Scientist: The binder, a nanobody, covers a surface of Klumppvirus Gp74 made of helices, a short stretch of strand and cysteine-bearing loops.

The target sequence is: MMTYKEYEIMQINMLANLPYTRIRHINKSHSENKSHLCVNCGAELTKFYYSTASYKVNIPFKIVYTDTFLYLAVCSDTKGCYQRYCERIDNNVNG

The starting nanobody, numbered sequentially along its chain, is: EVQLVESGGGLVQAGGSLRLFCAASGFTVSNSSMAWLRQAPGKRREWVALIYINGRTDYADSVKDRFTISRDNAKNTVSLQMNSLKPEDTAIYFCARFSIIRGPLWGQGTQVTVSS

Predicted structure:
Amino acid sequence: MMTYKEYEIMQINMLANLPYTRIRHINKSHSENKSHLCVNCGAELTKFYYSTASYKVNIPFKIVYTDTFLYLAVCSDTKGCYQRYCERIDNNVNG
Amino acid sequence: EVQLVESGGGLVQAGGSLRLFCAASGFTVSNSSMAWLRQAPGKRREWVALIYINGRTDYADSVKDRFTISRDNAKNTVSLQMNSLKPEDTAIYFCARFSIIRGPLWGQGTQVTVSS
């Protein structure tokens, strides 16, 4: 099982090796108008609220804008991200 | 060793369909976010479809409702079903893995040519 320290180092290396033009940091006070999922752990970073017909930030995250027009969202909280990732890997091993 | 190999490309008439396959070895496709990208002659490589580790999907606007990304955990493959193909879909299609464990990984690509 990958340790948290290994997970953190690999996330840093992944971001360092992506060809990107900009990183945008999103916290809970921000408004976002679309669904975002973490590319590493799969967490729902924003949730849709029917009462306002809008999305709110559930988990703080970073948006990485790449040169391929793909943008990637990753959790800002690497520890929580690691825990969710580990839970999902355990499920995949069992499934 | 870790490898992605795309297949299923070919020549098809406009309005037709193709299914692309991406075979992965050395890692489990369901443990990573996987993507399809494409590059037309003289253009920048652009993303097409993304499947997240939890199974949710996302698509570029230009292919939404025509293309479907999916994965087969038993065969350790990712697929791209392409329907209602247009000449502008002509490109080399690449499978990619976005994994925190090993960084981005690309296949060699498969050619799709859509004739009118």

Colleague: All structures and outcomes here are computed, so "better" refers to a predicted interface and never to a measured affinity.

Scientist: What does the first trial, I101F in CDR3, do?

Colleague: It scores above the starting design and becomes the current lead. Isoleucine packs against target M2 and Y85, while phenylalanine keeps only M2, so the contacts don't explain the gain.

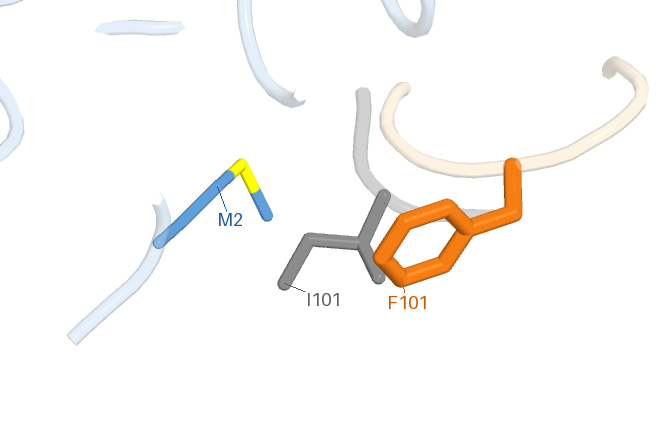
I101F near M2, with the old binder laid onto the new pose; close-ups show old side chains in gray, new ones in orange and target residues in blue. Here and below, any dashes link polar atoms that lie close in one sampled model; the text goes by what most predictions agree on, which may be fewer bonds.

Scientist: And S33G, in CDR1?

Colleague: Predicted affinity decreases sharply, and the binder cannot be placed reliably. Serine lies against target V39 and hydrogen-bonds to its backbone. Glycine has no side chain, so it probably gives up an anchor.

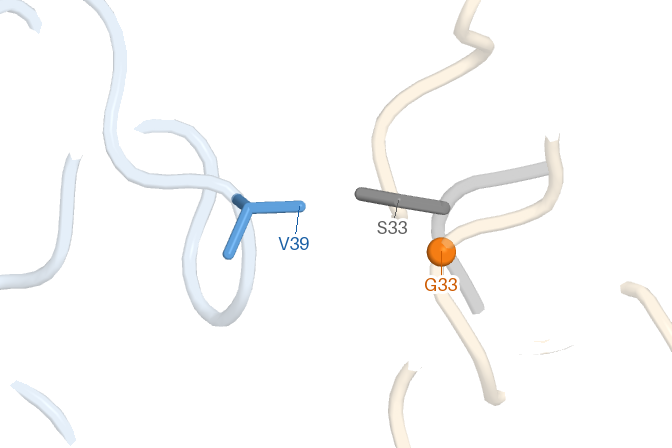
S33G beside target V39.

Scientist: How does R102H fare in CDR3?

Colleague: It scores level with the current lead. Arginine only grazes target N17, and histidine only grazes M14. Binder F101 picks up target Y85, without evident benefit, and R102 stays.

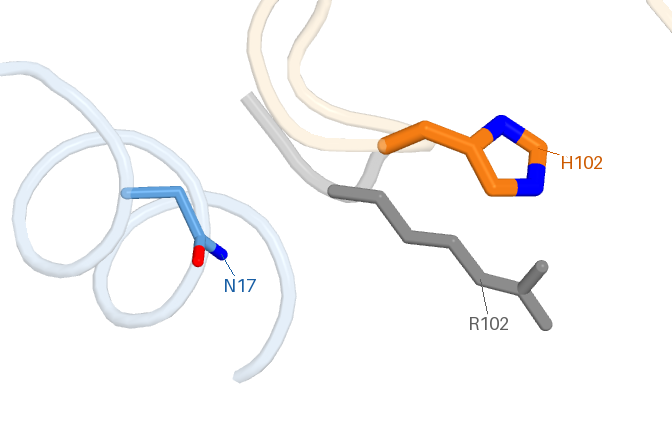
R102H beside target N17.

Scientist: What about S33F?

Colleague: It scores far below the current lead, with no dependable pose. The ring cannot supply serine's hydrogen bond to target V39 and may crowd the site. Glycine and phenylalanine both lack the hydroxyl, which suggests that it matters.

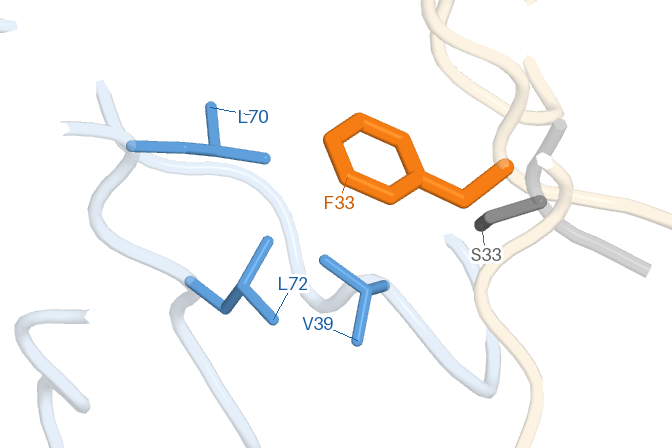
S33F with target V39, L70 and L72.

Scientist: What happens with R102L?

Colleague: Predicted affinity is about the same, so it is not kept. A glancing contact with target N17 gives way to one with M10. This position seems too peripheral for charge or shape to count for much.

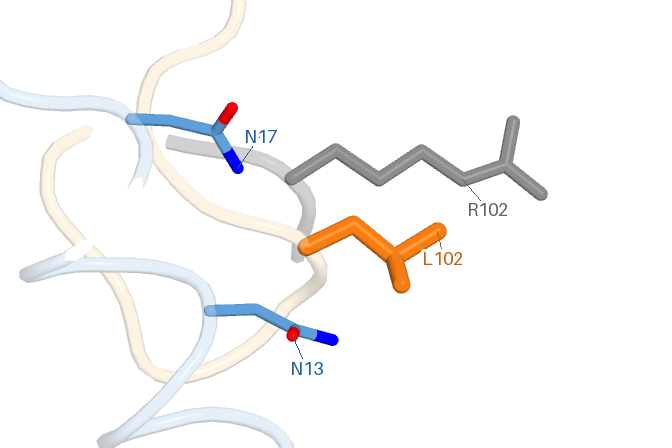
R102L with target N13 and N17.

Scientist: And I53K, in CDR2?

Colleague: It is expected to reduce affinity greatly, and no convincing pose emerges. Isoleucine nestles against target C41, Y85 and R88. Lysine would put a positive charge beside that arginine, where a compact nonpolar group probably fits better.

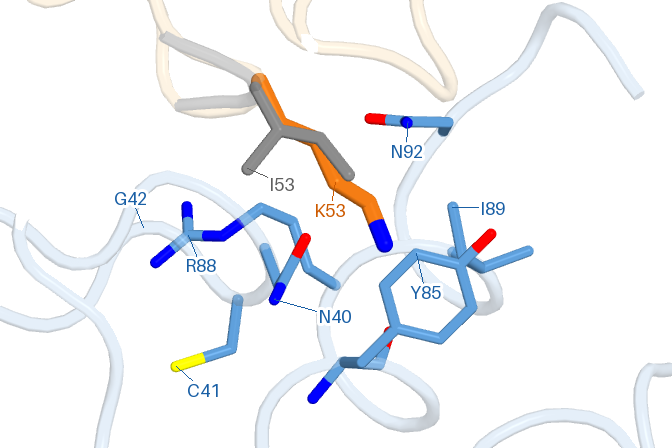
I53K laid onto the earlier design's pose, with target N40, C41, G42, Y85, R88, I89 and N92.

Scientist: How about I100L, in CDR3?

Colleague: It ties with the current lead, which keeps I100. Both isomers rest on target M10, so the exact branching seems unimportant.

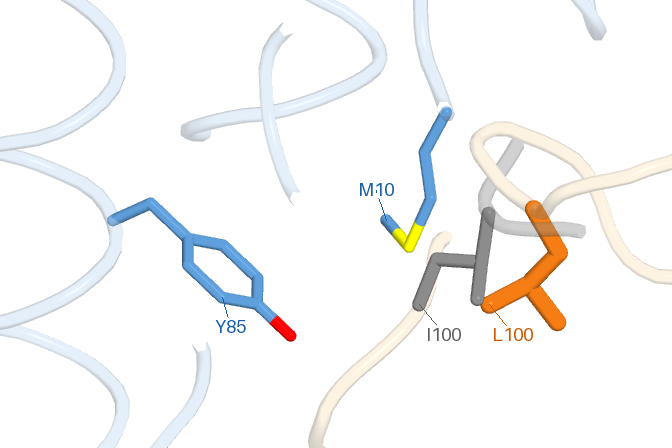
I100L with target M10 and Y85.

Scientist: This trial pairs T28V in CDR1 with S99L in CDR3. What results?

Colleague: Predicted affinity increases, and both substitutions enter the current lead. Position 28 has no stable target contact before or after. S99 only brushes target M14 and N40, whereas leucine packs against Y7, M10, N40 and Y85, plausibly filling a largely nonpolar recess.

The pose also shifts. Binder N31 gains a backbone hydrogen bond to target Y85, and binder A35 and L37 reach target F69. Binder E46 leaves F69, while W47 and F98 leave target L70. Leucine is the likelier contributor, but this trial cannot separate the two substitutions.

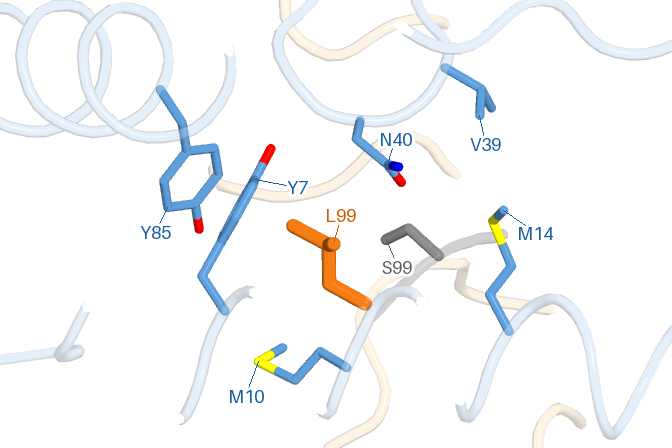
S99L with target Y7, M10, M14, V39, N40 and Y85.

Scientist: What about S33N in CDR1 with R56V in CDR2?

Colleague: The pair scores far below the current lead and yields no trustworthy pose. Asparagine is polar but may not reproduce serine's bond to target V39. Valine cannot make arginine's hydrogen bond to target S35 or its salt bridge to target E44, and arginine also packs on target L37. Either substitution could be responsible.

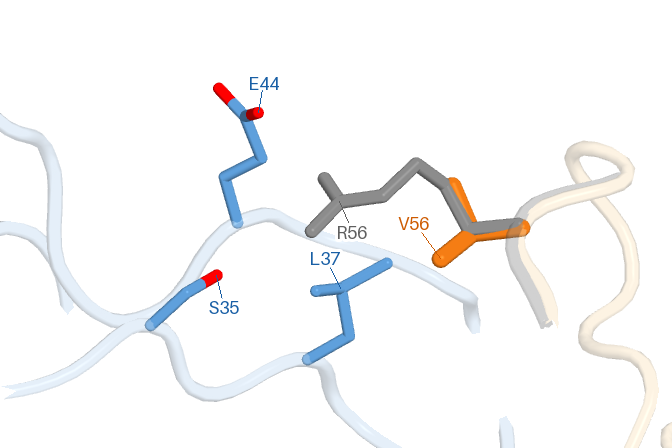
R56V laid onto the earlier design's pose, with target S35, L37 and E44.

Scientist: And L99T with F101G, both in CDR3?

Colleague: Together they are expected to reduce affinity. Threonine touches target V39 and N40 but loses leucine's hold on Y7, M10 and Y85. In the current lead, F101 packs on target E6, I9 and M10 and makes a backbone hydrogen bond to N13; glycine merely skims M10 and N13. Both substitutions remove nonpolar surface, so either may contribute.

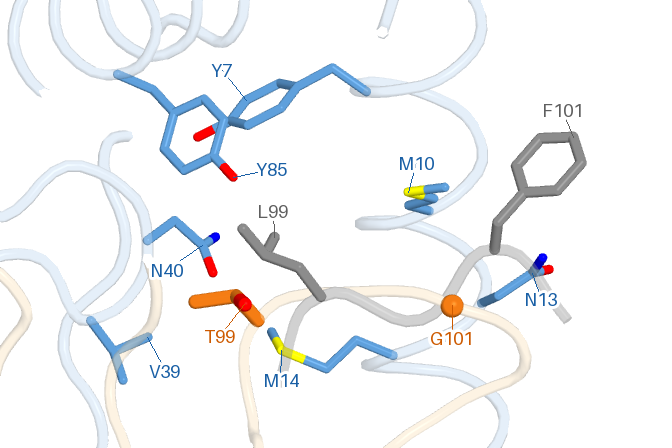
L99T and F101G with target Y7, M10, N13, M14, V39, N40 and Y85.

Scientist: How do Y52Q in CDR2 and F101D in CDR3 fare together?

Colleague: Predicted affinity decreases steeply. Tyrosine covers target L37, C38 and V39, while glutamine keeps only L37. Aspartate hardly reaches target M10 and N13, and its charge may be unwelcome near E6. Binder R56 also loses its salt bridge to target E44. Losing two aromatic rings probably hurts, though their shares are unknown.

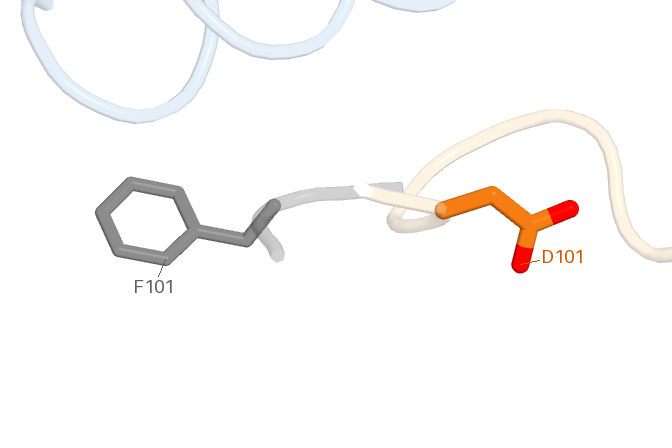
F101D, with the old binder laid onto the new pose and no target residue close enough to draw.

Scientist: What does L99F do?

Colleague: It scores about even with the current lead, so leucine remains. The ring meets the same target residues, Y7, M10, N40 and Y85, while contacts around target F69 rearrange. The recess apparently accepts either large hydrophobic side chain.

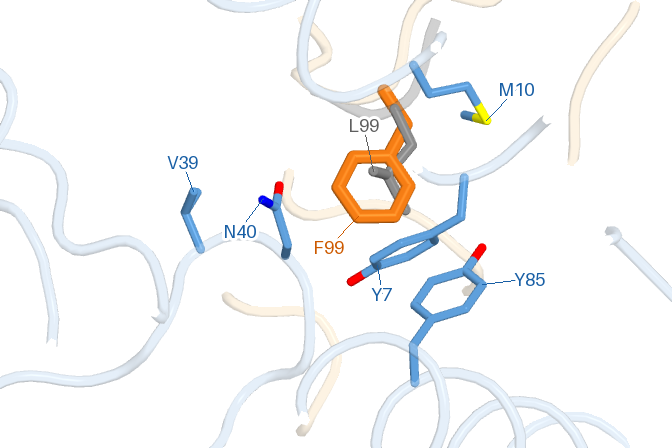
L99F with target Y7, M10, V39, N40 and Y85.

Scientist: And N54E in CDR2 with F98E in CDR3?

Colleague: They are expected to reduce affinity drastically, and the pose becomes uncertain. N54 only skirts target L37, G42 and R88, but F98 sits among target M14, L18, V39, F69 and L72. Burying a carboxylate there would be costly, making F98E the stronger suspect, though it is not tested alone.

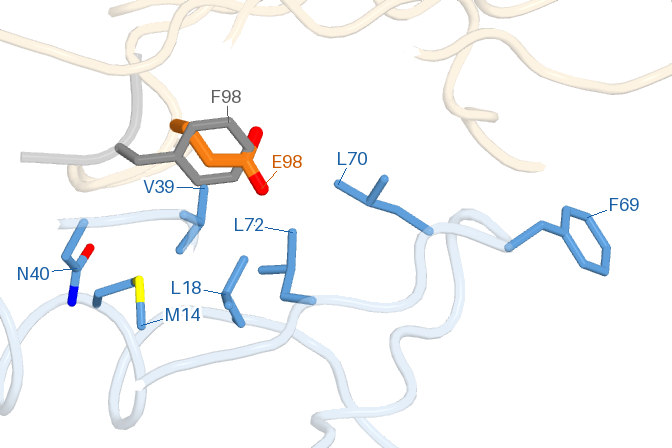
F98E with target M14, L18, V39, N40, F69, L70 and L72.

Scientist: What about A35L, at the end of CDR1?

Colleague: It is expected to enhance affinity and joins the current lead. Alanine touches target F69, while the longer leucine reaches L70, plausibly improving hydrophobic packing on the strand. In the binder's framework, R44 and E46 take up F69 as L37 leaves it. R44 trades its salt bridge with target D67 for a hydrogen bond to that residue's backbone. Binder R56 loses its salt bridge to target E44, so neither bridge looks essential.

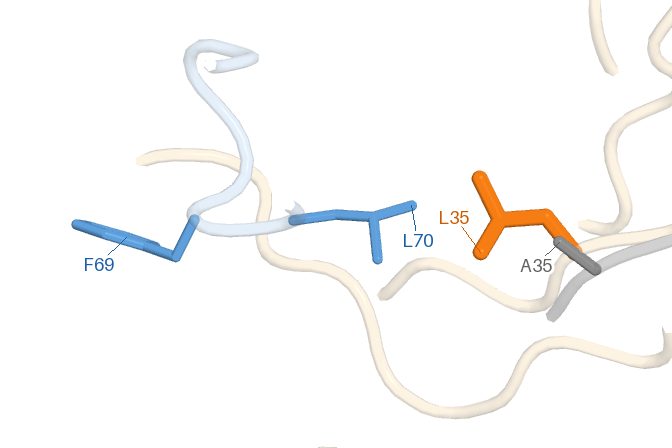
A35L with target F69 and L70.

Scientist: How does L99T do on its own?

Colleague: It scores below the current lead and is dropped. Threonine keeps target M10 but loses Y7, N40 and Y85. Binder I100 also loses its backbone hydrogen bond to target N13, and F101 comes off target I9 and M10. A large hydrophobic residue at 99 therefore seems to seat its CDR3 neighbors too.

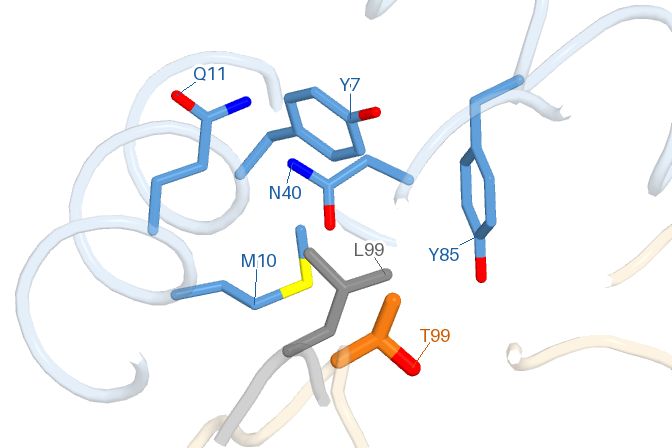
L99T with target Y7, M10, Q11, N40 and Y85.

Scientist: And R97Y, at the base of CDR3?

Colleague: Predicted affinity is essentially unchanged, and R97 stays. Neither side chain keeps a contact with the target, which probably explains the indifference.

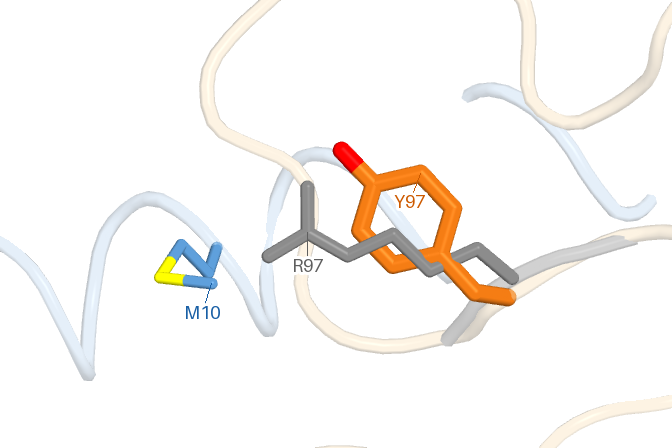
R97Y with target M10.

Scientist: What comes of I100M?

Colleague: It scores on a par with the current lead and is not adopted. Both residues pack on target N17 and hydrogen-bond to N13 through their backbone, which needs no particular side chain. Methionine adds packing on N13 without apparent benefit.

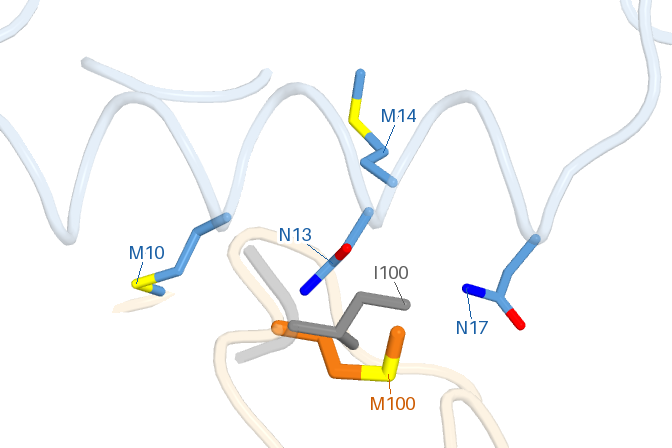
I100M with target M10, N13, M14 and N17.

Scientist: Which design is best overall?

Colleague: The one carrying T28V, A35L, S99L and I101F. It scores far above the start, and its interface is predicted with confidence.

Its sequence is: EVQLVESGGGLVQAGGSLRLFCAASGFVVSNSSMLWLRQAPGKRREWVALIYINGRTDYADSVKDRFTISRDNAKNTVSLQMNSLKPEDTAIYFCARFLIFRGPLWGQGTQVTVSS

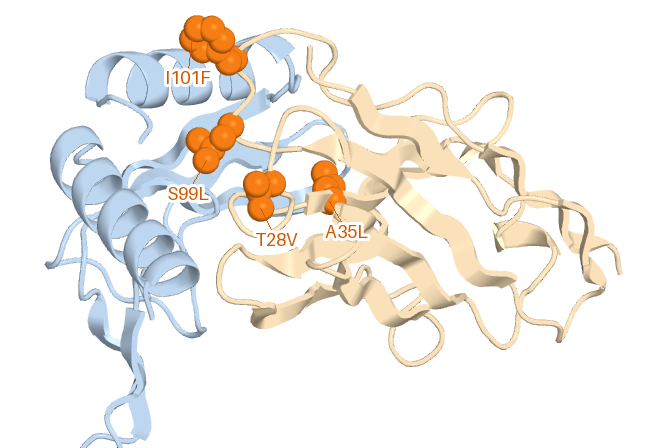
The final complex, with the target in pale blue, the binder in pale orange and side chains that differ from the start as orange spheres.

Scientist: So what does this target want from a binder?

Colleague: The predictions favor hydrophobic packing around a few well-placed hydrogen bonds. On the binder, they favor small, hydroxyl-bearing S33 at the backbone of target V39, and nonpolar I53 against target C41, Y85 and R88. Position 99 does best with leucine or phenylalanine among target Y7, M10 and Y85. Phenylalanine is preferred at 101, along the target's first helix, and leucine at 35, against target L70.

Binder F98, Y52 and R56 look worth keeping, although they change only in paired substitutions. W47, never varied, hydrogen-bonds to the backbone of target T68 and F69. Positions 97, 100 and 102 tolerate the replacements tried.

The predictions argue against replacing S33, shrinking the side chain at 99, or putting charge on the nonpolar contacts at 53 and, less certainly, 98 and 101.